# Binding a Mycobacteriaceae thioredoxin family protein

The target is a thioredoxin family protein from Mycobacteriaceae: MTYTDARPAPQVELLVIAGCPHRTLTEALVRVMLDQLGLGHIAVRTSVIDTPAEALRLGFSGSPTILIDGIDPWLPRRPQPAIACRLYPTTDGLPDRQELAAALHAAAVTTPRRQSPQTA

The starting minibinder is: SLSKAEIRRLIRKSRKAIKKLEKKIKKGEQGKGAKLLVKVVKKHLRELKKAVKKNDKKRAAEFYKALKKSYNIVDDDAN

Folding the sequences together gives this model.
Amino acid sequence: MTYTDARPAPQVELLVIAGCPHRTLTEALVRVMLDQLGLGHIAVRTSVIDTPAEALRLGFSGSPTILIDGIDPWLPRRPQPAIACRLYPTTDGLPDRQELAAALHAAAVTTPRRQSPQTA
Amino acid sequence: SLSKAEIRRLIRKSRKAIKKLEKKIKKGEQGKGAKLLVKVVKKHLRELKKAVKKNDKKRAAEFYKALKKSYNIVDDDAN
């Protein structure tokens, strides 16, 4: 059964270290991409990673890490286990905007909302 | 090294891009992301100006880089 009126609900989480200088810019970038994709209803949750054990458990690959439905679209072959800054392979060291948009869109088309009563 | 002229140029361009994006926000043509982005650029502008005033070359270089990154995003979104 297909829900044609169901709004996509990919889960978006940003993992950062305390005082990450790129946190707010990355939050803004993710929010802008979501808005442009018609996903303005999706909240971005930001979690601060304080310990190496937490980093390992959550798949944290340096600050900032972006998880879309629990998956890091830029997951390195060998995750870096340190509480450290992360440089993306772009000229400014931030996530590529087209790649981020593509990952969010892909998650939106493959992660339908949970079934619940609909009014429209 | 980073010149005062380069800093002033980026500050001018950033202010112009912010004003353009703020006009779109007031018209309802932009969402929460644009509002957040304006906040980020304004913070980077403030910190850059502070670092320059204190003659803190290391922080000025850091915030010039940060502002340039955020300006590039604002400039694209403002268009």

All structures and binding outcomes here are computed predictions, with no measurements behind them.

## The binder's helices against target L25 and A28

Trial 1. What does V40->E, in binder helix 2, do to binding?

Prediction: The change is predicted to weaken binding. Binder V40 rests against target T24 and L25, whereas the glutamate variant cannot be placed reliably on the target. A charge is probably a poor substitute for valine beside a leucine side chain. The starting design remains the parent sequence, on which the next change is made.

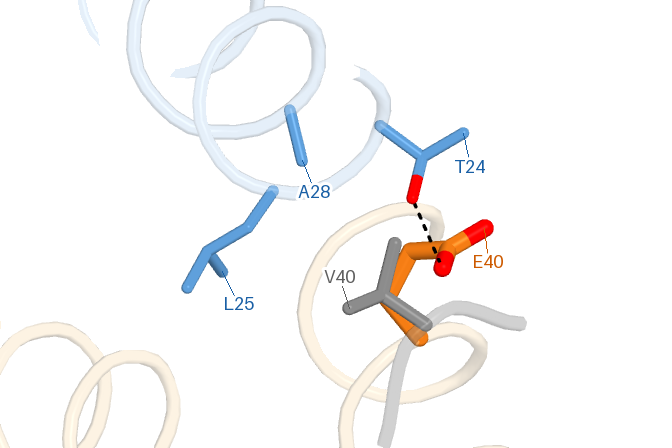
Binder V40->E beside target T24, L25 and A28, with the old side chain gray, the new one orange and target residues blue. The close-ups each come from a single predicted structure, whose polar contacts are dashed; the discussion ignores those that don't recur across predictions.

Trial 2. How does N72->Y + I73->M, in binder helix 3, compare with the parent sequence?

Prediction: The pair comes out behind. In the parent sequence, N72 only grazes target R97, while I73 lies against target L25 and L29. The variant has no dependable bound structure. Disturbed nonpolar packing is a plausible cause, but neither change can be singled out, and both are dropped.

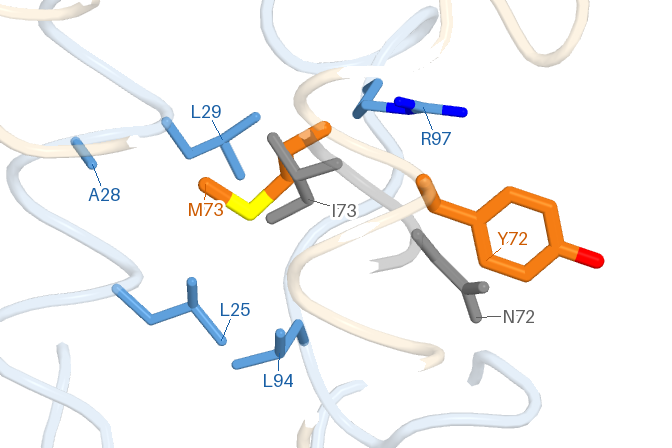
Binder N72->Y + I73->M with target L25, A28, L29, L94 and R97.

Trial 3. What follows from L37->A in binder helix 2?

Prediction: Binding is predicted to weaken. Binder L37 sits against target A28, and with alanine in its place the binding arrangement becomes uncertain. Because the target residue is so small, the binder may have to supply the reach that closes the gap. L37 stays.

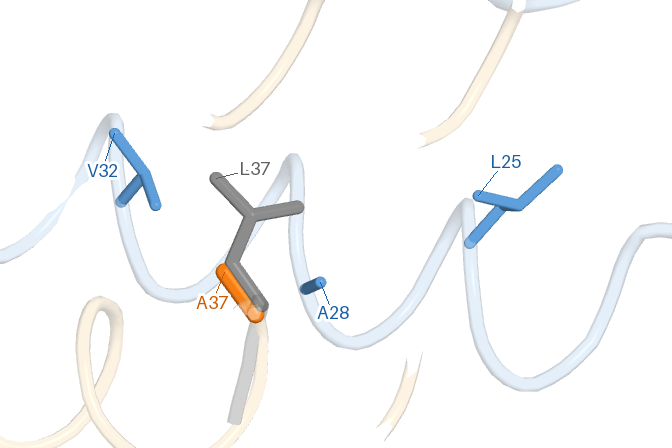
Binder L37->A with target L25, A28 and V32.

## Helix 3 near the target's P21, H22 and L25

Trial 4. How does the design respond to A66->L in binder helix 3?

Prediction: This change is predicted to strengthen binding greatly. Binder A66 has no consistent partner, while L66 just reaches target P21 and H22. Binder I73 also gains packing against target R97. The light new contacts hardly explain so large an effect, though leucine may help seat the whole helix. L66 joins the parent sequence.

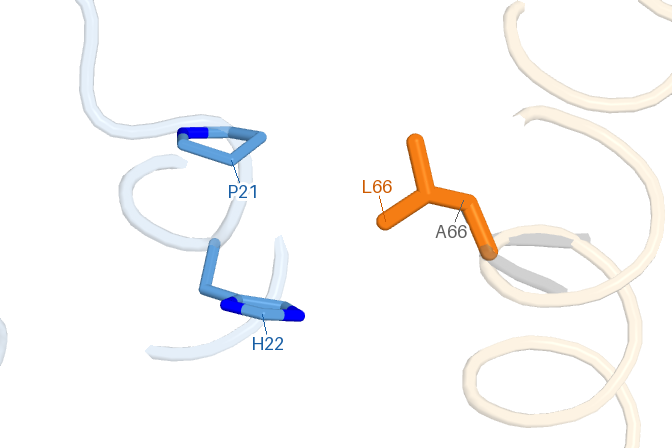
Binder A66->L with target P21 and H22.

Trial 5. Where does L66->F, at the same binder position, leave the design?

Prediction: It comes out far behind the parent sequence. F66 packs against target P21, where leucine brushes both P21 and H22. Elsewhere, binder K32 loses its close approach to the similarly charged target R31. These contacts do not readily explain the drop, although the rigid ring may shift how the binder sits. L66 is kept.

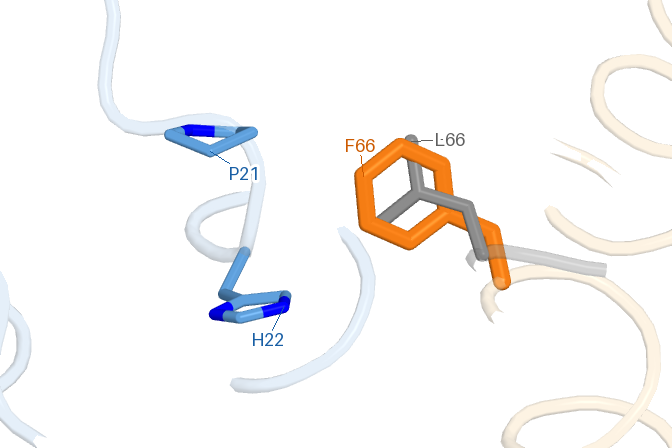
Binder L66->F with target P21 and H22.

Trial 6. What is the effect of G31->E + S70->K, in a binder loop and helix 3 respectively?

Prediction: Much weaker binding is predicted. In the parent sequence, G31 makes glancing contact with target D35, and S70 lies against target L25. No reliable complex emerges for the variant. Glutamate could repel the aspartate, or lysine could crowd the leucine, but this trial cannot separate the two. Neither is carried forward.

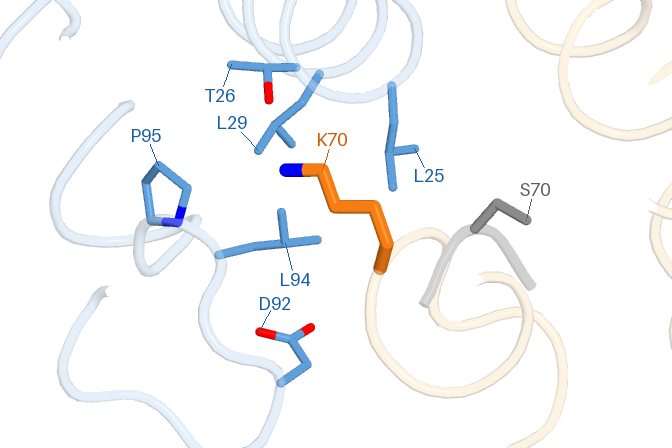
Binder S70->K, overlaid on the parent sequence's pose, with target L25, T26, L29, D92, L94 and P95.

Trial 7. And what does binder S70->Y do by itself?

Prediction: It is predicted to weaken binding sharply. Serine fits against target L25, but the tyrosine variant has no trustworthy placement. Although an aromatic ring can pack well with leucine, there is probably too little room for one here. The parent sequence keeps S70.

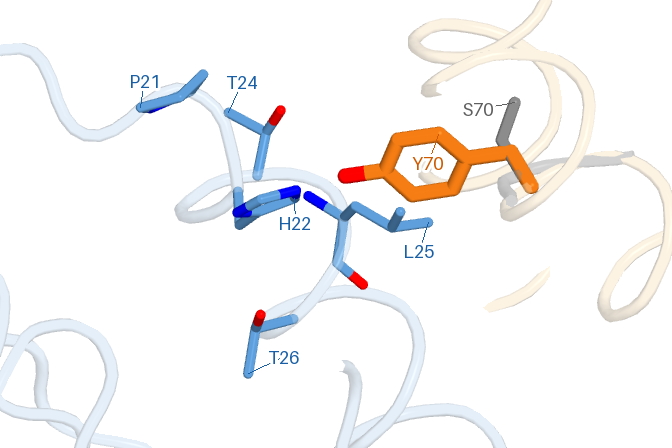
Binder S70->Y, overlaid on the parent sequence's pose, with target P21, H22, T24, L25 and T26.

Trial 8. How does A34->I + L66->Q, spanning binder helices 2 and 3, fare?

Prediction: The pair falls far behind in the prediction. Binder A34 skims target V32 and binder L66 skims target P21 and H22, while the variant's contacts are uncertain. A polar amide may replace leucine poorly, and isoleucine, which branches near the backbone, may fit awkwardly at position 34. Either could be responsible, and both are set aside.

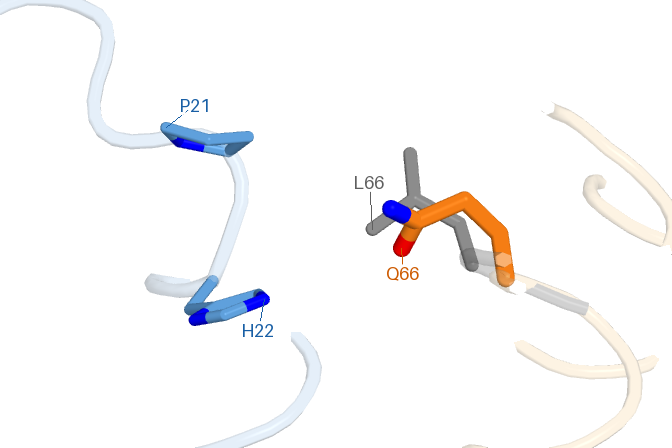
Binder L66->Q with target P21 and H22.

Trial 9. What happens with binder L66->I, which exchanges one isomer for another?

Prediction: The variant comes out far behind. Leucine's light contacts with target P21 and H22 give way to a complex that cannot be modelled with confidence. The two residues share size and nonpolar character, so shape is the likely difference: isoleucine branches closer to the backbone and suits helices less well. L66 remains.

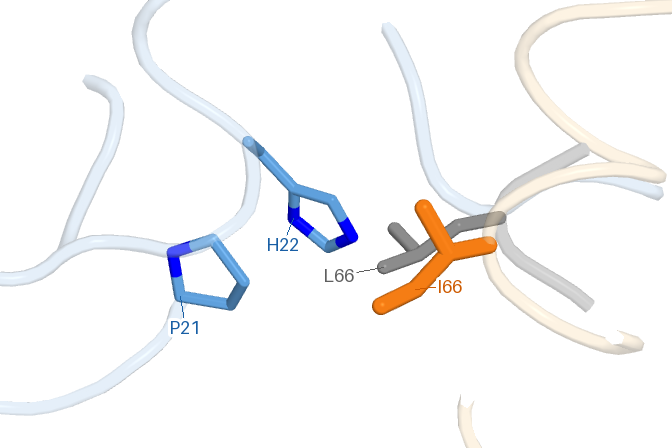
Binder L66->I with target P21 and H22.

## Helix 2 along the target helix

Trial 10. Does K32->H, in binder helix 2, alter predicted binding?

Prediction: The variant comes out about level. Binder K32 packs against target R31 despite their like charges, hydrogen bonds to the backbone of target G40, and uses its own backbone to bond with target D35. H32 keeps the R31 packing and the D35 bond. Losing both a repulsion and a hydrogen bond may roughly cancel out. The parent sequence retains K32.

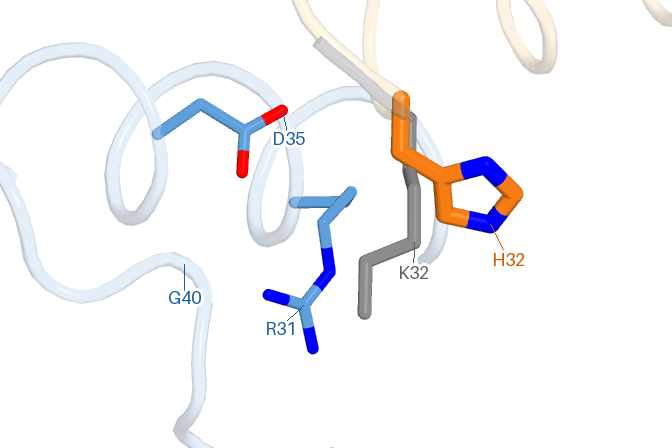
Binder K32->H with target R31, D35 and G40.

Trial 11. What comes of A34->M + D77->P, in binder helices 2 and 3?

Prediction: Together they are predicted to weaken binding. M34 packs against target V32 more fully than alanine does, but P77 loses the aspartate's hydrogen bond to target Q36. Binder K32 also no longer brings its charge near target R31. The lost bond and proline's tendency to disrupt helices may outweigh the added packing, though neither change is tested alone. Both are dropped.

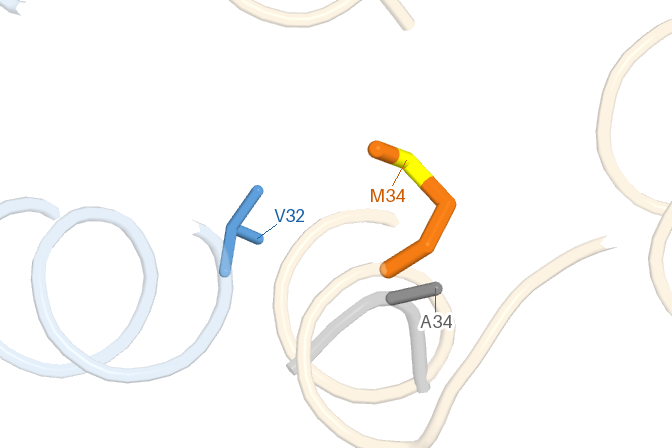
Binder A34->M with target V32.

Trial 12. How does V40->N, in binder helix 2, turn out?

Prediction: It comes out far behind. N40 packs against target T24 and adds a hydrogen bond to it, but gives up valine's contact with target L25. Binder S70 also loses target L25, binder I73 loses target R97, and the charges of binder K32 and target R31 separate. Taken with the glutamate variant, this suggests that position 40 needs nonpolar packing more than a polar partner. V40 stays.

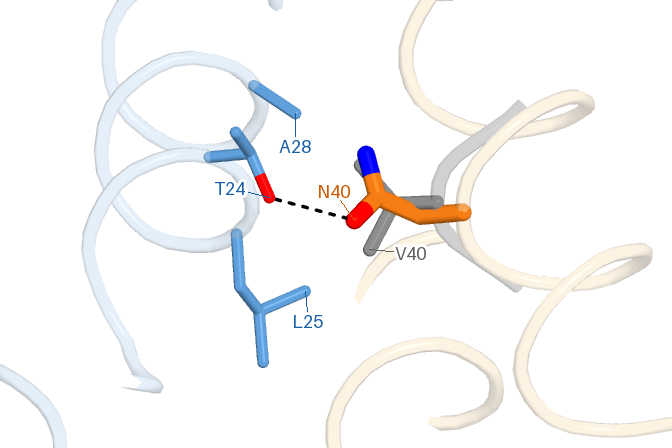
Binder V40->N with target T24, L25 and A28.

Trial 13. What does L37->R do in the same binder helix?

Prediction: A large loss of binding strength is predicted. In the current parent sequence, L37 lies against target A28 and V32, while the arginine variant finds no convincing bound position. Those nonpolar residues offer nothing to balance a charge. Alongside the alanine result, this points to a need for both bulk and nonpolar character, and L37 is retained.

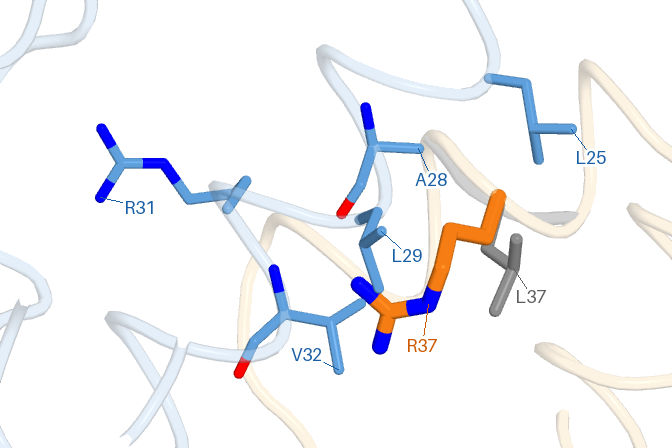
Binder L37->R, overlaid on the parent sequence's pose, with target L25, A28, L29, R31 and V32.

Trial 14. Next door on the binder, what is the outcome of L36->Y?

Prediction: The change is predicted to weaken binding greatly. Leucine rests on target A28; tyrosine packs against target E27, A28 and R31 and hydrogen bonds to E27. Elsewhere, binder H44 gains target L25, but binder V40 loses it, binder K69 loses target L94, and the charge of binder K32 leaves target R31. The ring may win its local contacts by tilting the binder away from others. L36 stays.

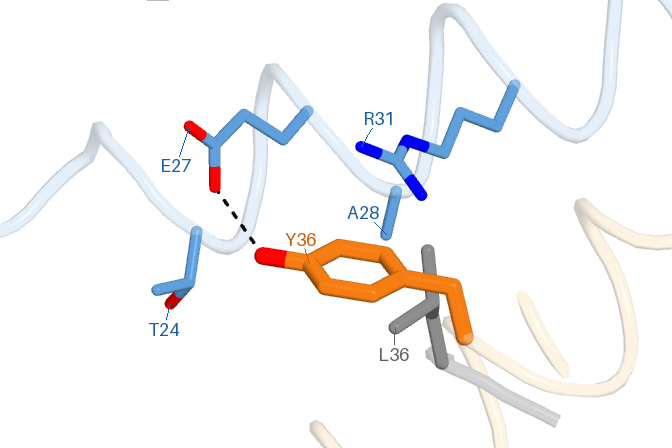
Binder L36->Y with target T24, E27, A28 and R31.

## Helix 3 and the target loops

Trial 15. How does E62->M + S70->G, both in binder helix 3, compare with the parent sequence?

Prediction: The pair comes out ahead. Binder E62 has no lasting target contact, whereas M62 packs against target P21. G70 touches target L25 more lightly than serine does, and binder L66 now packs against target H22. Methionine may extend the nonpolar surface while glycine lets the helix settle closer, but their separate contributions are unknown. Both enter the parent sequence.

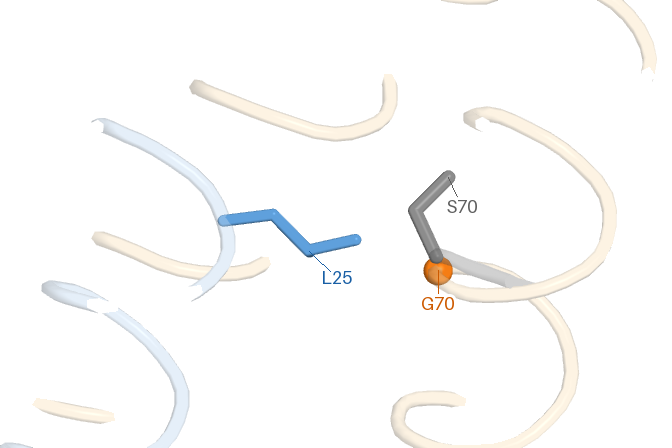
Binder S70->G with target L25.

Trial 16. What results from K69->A in binder helix 3?

Prediction: Binding is predicted to strengthen. In the parent sequence, K69 packs against target L25, D92 and L94 without forming a salt bridge to D92. Alanine keeps the D92 and L94 contacts, perhaps while avoiding the cost of confining a long, charged side chain. A69 is carried forward.

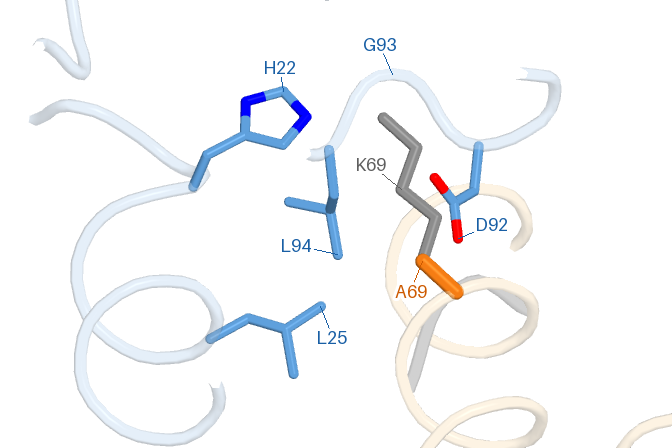
Binder K69->A with target H22, L25, D92, G93 and L94.

## The whole interface

The best design carries E62->M + A66->L + K69->A + S70->G. It comes out far ahead of the starting design in the prediction, and its interface is modelled with confidence.

Its sequence is: SLSKAEIRRLIRKSRKAIKKLEKKIKKGEQGKGAKLLVKVVKKHLRELKKAVKKNDKKRAAMFYKLLKAGYNIVDDDAN

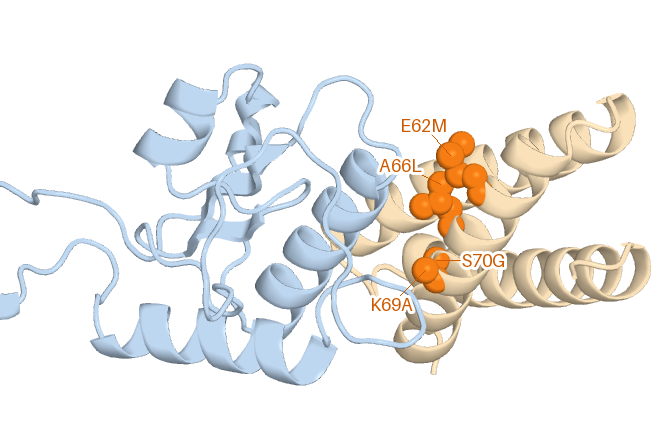
The whole final complex, with the target pale blue, the binder pale orange and side chains that differ from the start as orange spheres.

The predictions favor a binder that lays closely fitted nonpolar side chains along the target helix. On binder helix 2, these are L36 against target A28, L37 against target A28 and V32, and V40 against target T24 and L25. On helix 3, binder I73 meets target L25, L29 and R97, and binder L66 meets target P21 and H22. Leucine at position 66 gives the largest predicted gain, and neither isoleucine nor phenylalanine can stand in for it. Nearby, the predictions favor a small alanine at binder position 69, and methionine at 62 together with glycine at 70.

Polar contacts border this packing in the model. The backbones of binder K32 and G33 hydrogen bond to target D35, binder D76 forms a salt bridge with target R97, and binder D77 hydrogen bonds to target Q36. Binder position 32 accepts lysine or histidine about equally.

The predictions favor avoiding polar or charged side chains at binder position 40, a short or charged one at 37, and a bulky ring at 36 or 70. They also caution against trading nonpolar packing for an extra hydrogen bond, since a new local contact can come with a poorer fit across the rest of the interface.